Designing a nanobody against the HSCB C-terminal domain

A methionine sits amid glutamates on a helix of the target, the C-terminal oligomerization domain of HSCB from scarab beetles (Scarabaeidae). The binder is a nanobody with three variable loops, CDR1 to CDR3. All structures here are computed, and every effect on binding is a model's judgment, with nothing measured.

Target sequence: MQSLLHPDKFSNKSDTEKEISAEYSSLVNKAYNTLQTPIKRALHLLSLNNETISEDNKSDNPEFLMEMMELNEEIDAADTPDKLKSLQQTNAKMLNKCSDEISHHFKDNNIAKAKEAIIRMKYYTTIMRRINDLMREKGIVD

Starting nanobody: DVQLQESGGGLVQAGGSLRLSCAASGSLSSYKSTGWWRQAPGKEREFVARIRSSGSTNLADSVKGRFTISIDSAENTLALQMNRLKPEDTAVYYCFAYESKIYWGQGTQVTVSS

Numbering runs sequentially along each chain, without an antibody scheme. That methionine is Met66, and the site also includes the target's Pro62, Leu65, Met69, Glu63, Glu67, Glu70 and Glu73, with Asp60 in a nearby loop. At the start, the binder's framework residues Trp37, Phe47 and Trp104 cover the hydrophobic patch, CDR3 lies over Met66, and CDR2 faces the glutamates. Substitutions always refer to the binder, and each mutant is made from the running best, initially the starting nanobody.

1. Does Arg50His + Arg52Ser weaken the interaction with the target? Yes, it is predicted to. Both CDR2 arginines form salt bridges with the target's Glu70 and Glu73, and Arg50 also rests on Met69. The mutant cannot be placed reliably, but its shorter, largely neutral side chains probably suit this acidic surface less well. It is set aside.

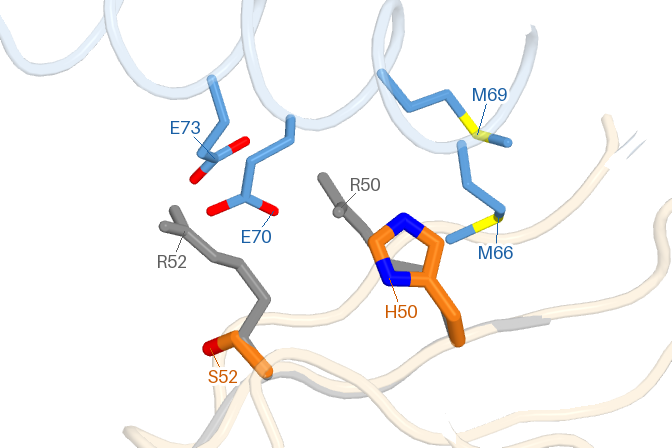
Arg50His + Arg52Ser laid onto the earlier pose near Met69, Glu70 and Glu73, with old side chains gray, new ones orange and target residues blue. Throughout, dashed lines are the polar contacts of just the one model drawn; the text follows the consensus of the predictions, so the two can differ.

2. Does Ser33Asn + Arg50Ala + Arg52Ile + Tyr98Phe reduce affinity? Yes, predicted affinity falls sharply. Ser33 in CDR1 grazes the target's Met66, and Tyr98 in CDR3 lies against it. The new arrangement is uncertain. Losing both arginine charges is a likely cause, though the other substitutions may contribute, and none is kept.

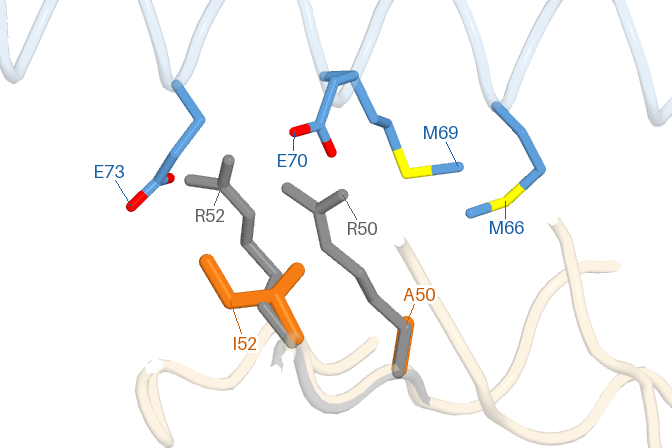
Arg50Ala and Arg52Ile laid onto the earlier pose near Met69, Glu70 and Glu73.

3. Does Ser33Thr + Glu99Asp bind less well than the running best? Yes, less well in the model, so it is dropped. Thr33 turns a glancing contact with the target's Met66 into real packing and adds a hydrogen bond to Glu70. Position 99 in CDR3 makes no lasting contact either way. These contacts do not explain the loss.

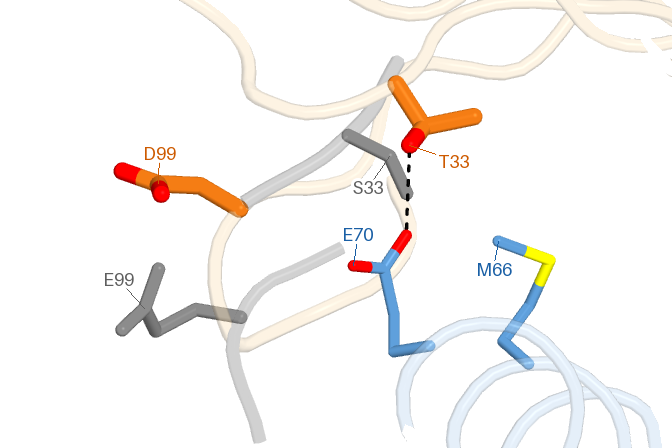
Ser33Thr + Glu99Asp, with the target's Met66 and Glu70.

4. After Lys32His + Ser56Lys, how well does the nanobody bind? Probably less well, the model suggests, and the running best stands. Neither Lys32 in CDR1 nor Ser56 in CDR2 touches the target consistently, and the mutant has no dependable pose. Moving a positive charge away from position 32 may matter, but contacts cannot settle this.

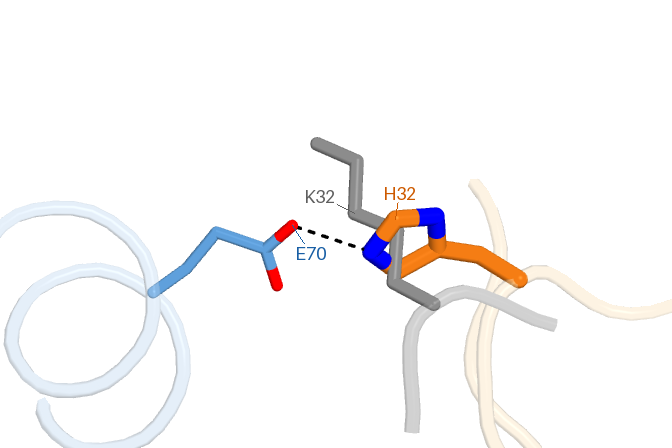
Lys32His beside the target's Glu70.

5. Does Glu99Asp + Ser100Asp weaken the interaction? No, the computed interaction is essentially unaffected. In CDR3, position 99 stays clear of the target, and Asp100 merely brushes Glu63, where serine had no regular contact. An extra acid seems tolerable at this fringe, but it is not carried forward.

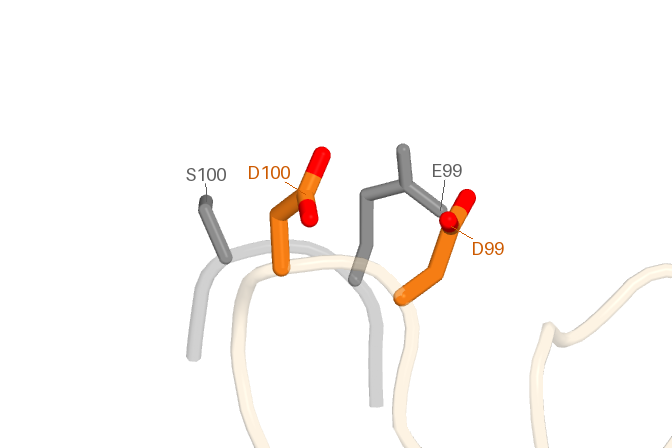
Glu99Asp + Ser100Asp, with no target residue near enough to draw.

6. Does Arg52Tyr + Ser56Leu + Asn58Lys + Tyr98Phe reduce affinity? No, predicted affinity stays about level. Tyr52 trades arginine's salt bridges for a hydrogen bond to the target's Glu73, still packing against it. Lys58 in CDR2 leans on Glu73, which asparagine only skimmed, Leu56 stays clear, and Phe98 keeps Met66. Elsewhere, Lys32 takes over from Arg50 in pairing with Glu70, and Ile102 leaves Met66. Gains and losses may cancel, and the running best is unchanged.

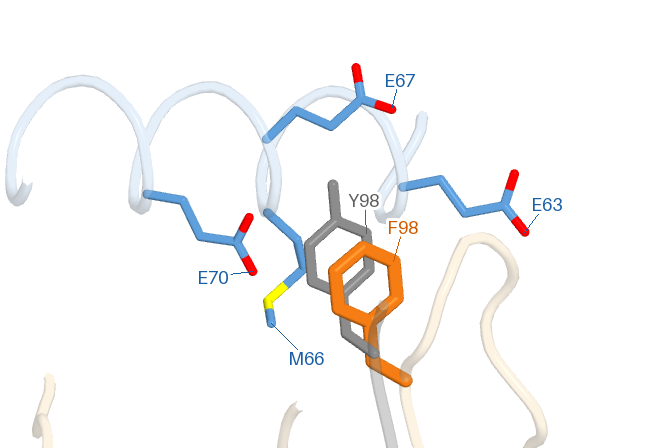
Tyr98Phe among the target's Glu63, Met66, Glu67 and Glu70.

7. Does Asn58Leu + Ser100Gly bind less well than the running best? No, it is predicted to bind better, and it becomes the running best. Asn58 only skims the target's Glu73, whereas Leu58 packs against Met69, a natural hydrophobic partner. Gly100, like serine, makes no steady contact. The leucine is the likelier contributor, though glycine could change how CDR3 bends.

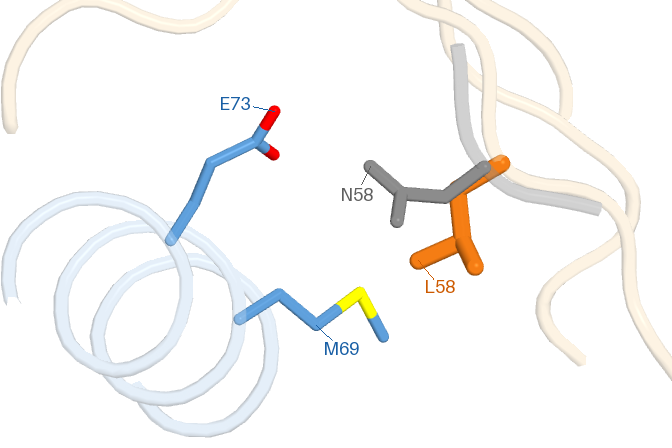
Asn58Leu with the target's Met69 and Glu73.

8. After Lys32Gly + Ser33Gly + Phe96Gly + Tyr98Glu, how well does the nanobody bind? Probably far less well, by the prediction, and the mutant is discarded. Phe96 and Tyr98 in CDR3 cover the target's Met66, with Tyr98 also on Glu70, while the CDR1 pair touches only lightly. No convincing pose emerges. Removing both rings and putting an acid among glutamates plausibly costs packing and adds repulsion.

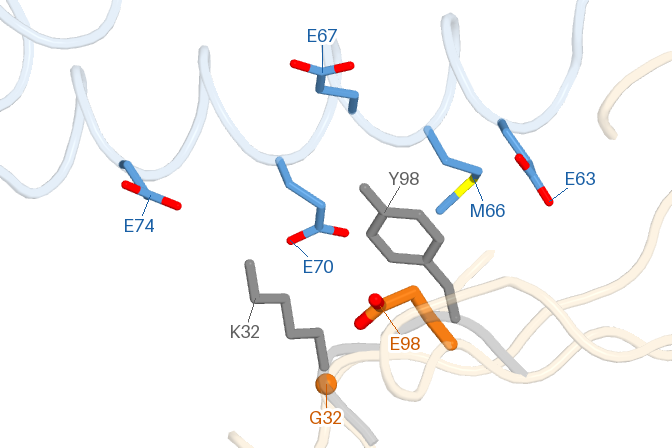
Lys32Gly and Tyr98Glu laid onto the earlier pose near Met66, Glu67, Glu70 and Glu74.

9. Does Lys32Arg + Ser54Asp + Ser56Leu + Glu99Asp weaken the interaction? No, the modelled interaction tightens, and this is the new running best. Lys32 only grazes the target's Glu74, but Arg32 forms a salt bridge with Glu70, which Arg50 and Arg52 both release. Leu56 loses the hydrogen bond that Ser56 has by now made to Glu73, and positions 54 (CDR2) and 99 remain out of contact. Spreading the arginines along the acidic helix may help, though no substitution is isolated.

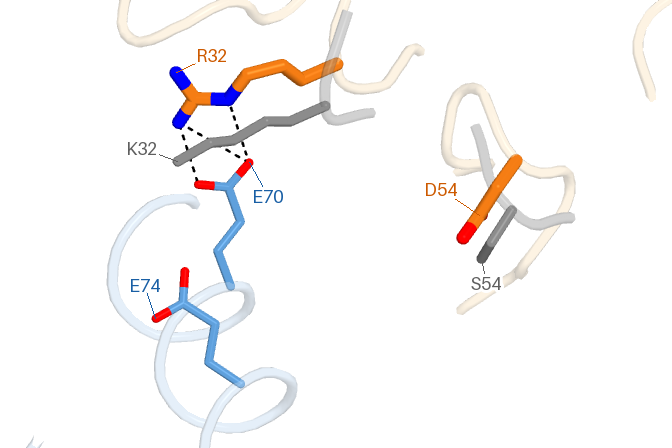
Lys32Arg and Ser54Asp, with the target's Glu70 and Glu74.

10. Does Arg32His + Ser33Thr + Arg52Asp + Ile102Leu reduce affinity? Yes, predicted affinity drops steeply, so nothing is kept. Arg32 pairs with the target's Glu70 and Arg52 with Glu73, and Ser33 brushes Met66. Ile102 in CDR3 covers Pro62, Glu63 and Met66, with a backbone hydrogen bond to Glu63. The new pose is unresolved, but losing both charges and facing Glu73 with an acid probably hurts.

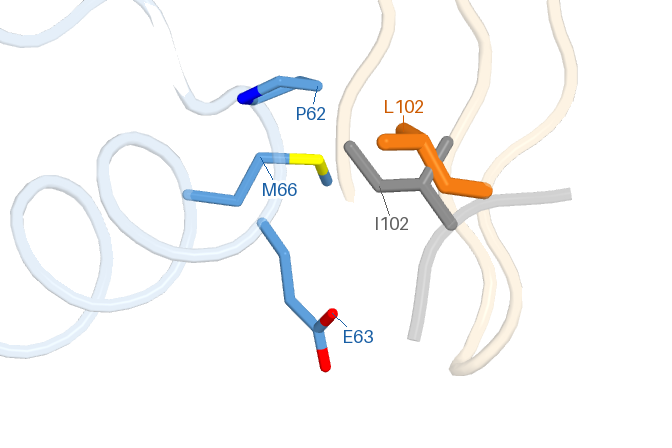
Ile102Leu with the target's Pro62, Glu63 and Met66.

11. Does Leu58Ile + Tyr98Arg bind less well than the running best? No, about as well in the model, and the running best stays. Ile58 gives up leucine's packing on the target's Met69 and just reaches Glu73. Arg98 retains tyrosine's contacts with Met66 and Glu70 and adds a salt bridge to Glu70, while Arg50 gains Met66. The added charge may offset the lost packing.

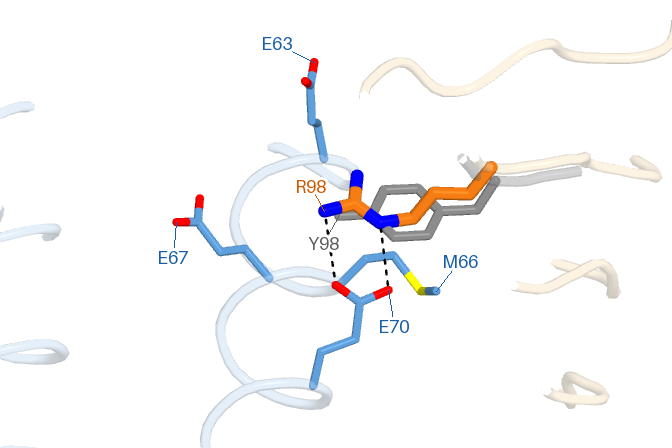
Tyr98Arg among the target's Glu63, Met66, Glu67 and Glu70.

12. After Phe96His + Tyr98Phe, how well does the nanobody bind? Probably better, according to the model, and it takes over as the running best. His96 keeps a ring on the target's Met66. Phe98, lacking the hydroxyl, holds Met66 but shifts from Glu70 to Glu63 and Glu67. Arg32 adds a salt bridge to Glu67, Arg50 gains Met66, and Leu56 meets Glu73. Framework Glu44 stops packing against the like-charged Asp60. The gain may reflect this general resettling.

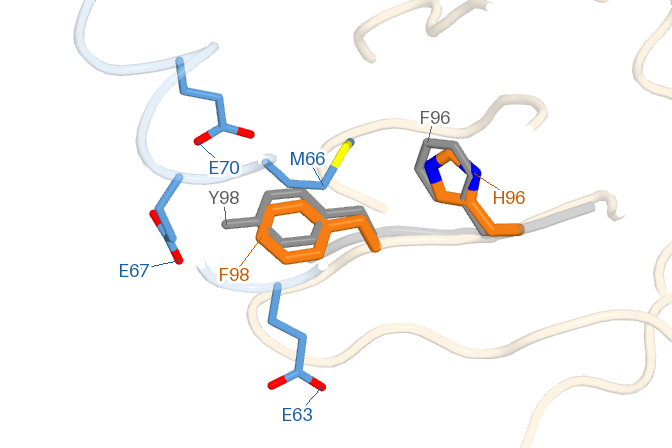
Phe96His + Tyr98Phe with the target's Glu63, Met66, Glu67 and Glu70.

13. Does Arg50Met + Arg52Lys weaken the interaction? Yes, greatly in the prediction, and it is dropped. Met50 preserves packing on the target's Met66, Lys52 lies against Glu73, and Phe98 gains Glu70. However, both arginine salt bridges to Glu73 vanish. Positive charge alone seems insufficient here, perhaps because lysine lacks arginine's reach and broad hydrogen-bonding tip.

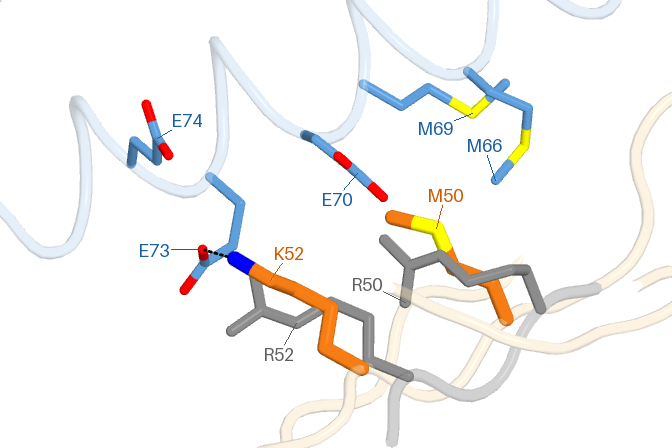
Arg50Met + Arg52Lys with the target's Met66, Met69, Glu70 and Glu73.

14. Does Arg32Lys + Arg52Gly + Leu58Phe + Gly100Ala reduce affinity? Yes, computed affinity is much lower, and the running best holds. Arg32 bridges the target's Glu67 and Glu70, Arg52 pairs with Glu73, Leu58 rests on Met69, and Gly100 skims Glu63 and Glu67. With no trustworthy pose for the mutant, disrupted salt bridges are only a plausible explanation.

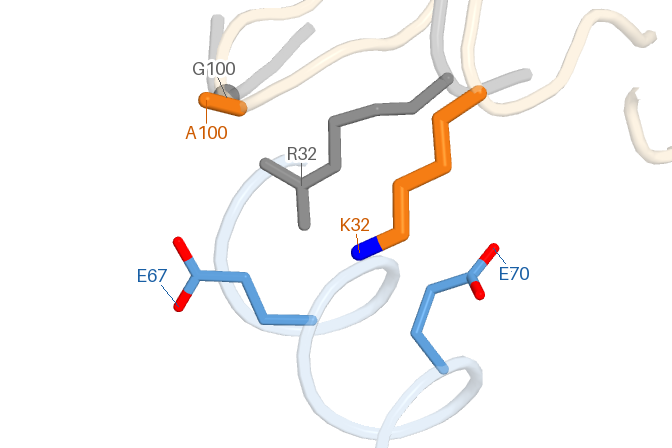
Arg32Lys and Gly100Ala with the target's Glu67 and Glu70.

15. Does Ser33Asn + Arg52Pro + Lys101Arg + Ile102Leu bind less well than the running best? Yes, far less well in the model, so it is set aside. Ser33 and CDR3's Lys101 touch the target only lightly, while Ile102 sits on Pro62 and Glu63. The mutant's placement is unclear. Proline cannot replace Arg52's salt bridge to Glu73 and may also distort CDR2.

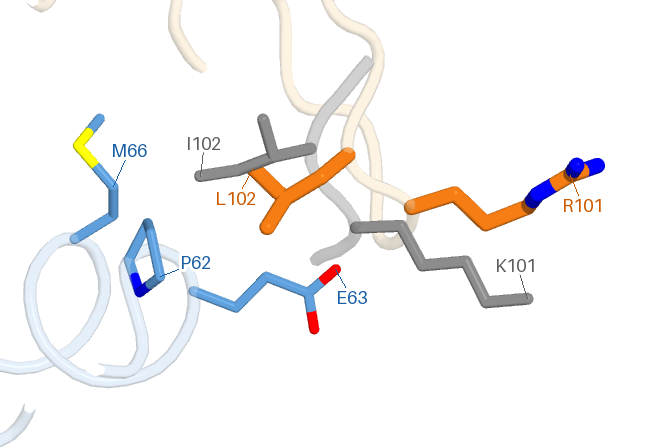
Lys101Arg and Ile102Leu laid onto the earlier pose near Pro62, Glu63 and Met66.

16. After Leu58Gly + His96Phe, how well does the nanobody bind? Probably less well, as modelled, and neither substitution is kept. Phe96 covers the target's Met66 just as histidine does, but Gly58 loses Met69, and Leu56 slips off Glu73. This supports a role for Leu58, although the reversion at 96 may share responsibility.

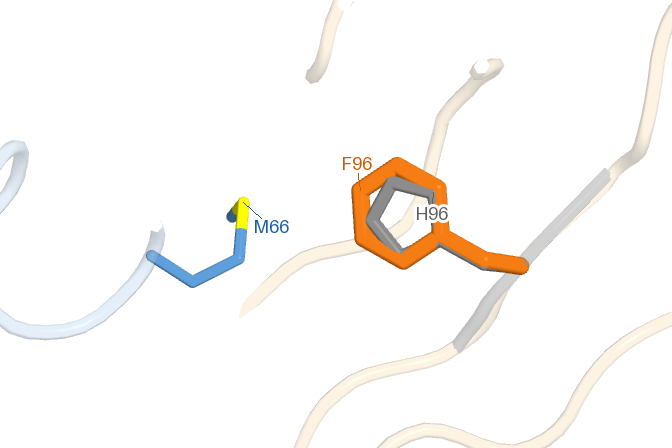
His96Phe beside the target's Met66, with the old binder laid onto the new pose.

17. Does Arg32Lys + Arg50Ser + Phe98Gln + Ile102Met weaken the interaction? Yes, the predicted loss is large, and the mutant is discarded. The original residues span the target's site, with the arginines on Glu67, Glu70 and Glu73, Phe98 over Met66 and Ile102 on Pro62. The model finds no settled pose, so the cost cannot be divided between charge and packing.

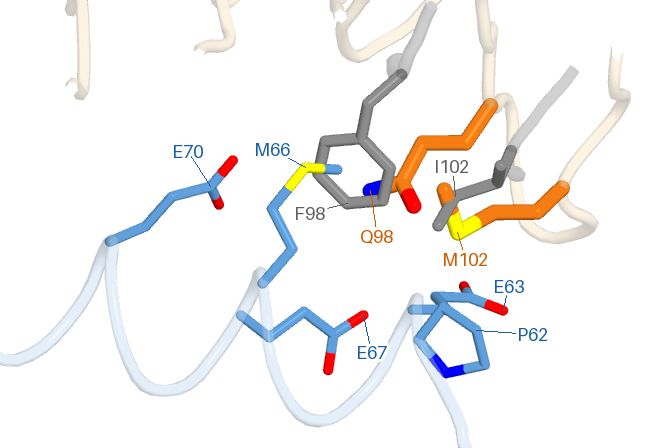
Phe98Gln and Ile102Met with the target's Pro62, Glu63, Met66, Glu67 and Glu70.

18. Does Arg32Ser + Leu56Ile reduce affinity? Yes, predicted affinity falls a long way, and the running best remains. Leu56 lies against the target's Glu73, and isoleucine is a modest change of shape. Serine, though, cannot reproduce Arg32's salt bridges to Glu67 and Glu70. That makes it the stronger suspect, although the mutant's pose is too uncertain to check.

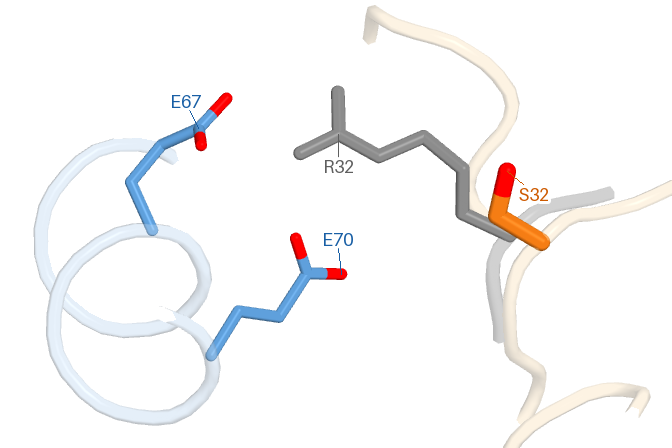
Arg32Ser laid onto the earlier pose near Glu67 and Glu70.

The overall best is mutant 12, which carries Lys32Arg + Ser54Asp + Ser56Leu + Asn58Leu + Phe96His + Tyr98Phe + Glu99Asp + Ser100Gly. Its interface is confidently modelled, and it is predicted to bind far better than the starting nanobody.

Final sequence: DVQLQESGGGLVQAGGSLRLSCAASGSLSSYRSTGWWRQAPGKEREFVARIRSDGLTLLADSVKGRFTISIDSAENTLALQMNRLKPEDTAVYYCHAFDGKIYWGQGTQVTVSS

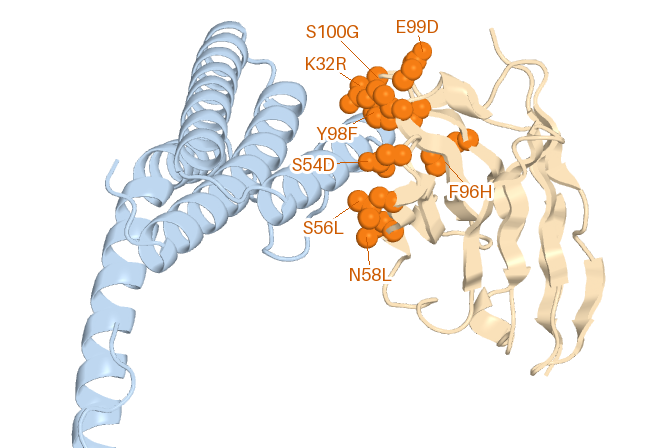
The final complex, with the target pale blue, the binder pale orange and side chains that differ from the start as orange spheres.

What does this target want from a binder? The predictions favor hydrophobic cover bordered by arginines. The binder's Arg32 serves the target's Glu67 and Glu70, while Arg50 and Arg52 serve Glu73. Rings at 96 and 98 cover Met66, and Leu58 joins Phe47 on Met69. Ile102 holds Pro62 and Glu63, and Leu56 lies against Glu73. Trp37 and Trp104 complete the packing around Pro62, although the framework is never varied.

There is some latitude: tyrosine at 52 and arginine at 98 each appear in a mutant predicted to hold level, and acids are tolerated at the peripheral positions 54, 99 and 100. The predictions disfavor removing arginines without compensating contacts, assuming lysine can stand in for them, stripping side chains from 58 or 96, and placing acids at 52 or 98. Since every mutant combines substitutions, these preferences are inferred from groups of changes.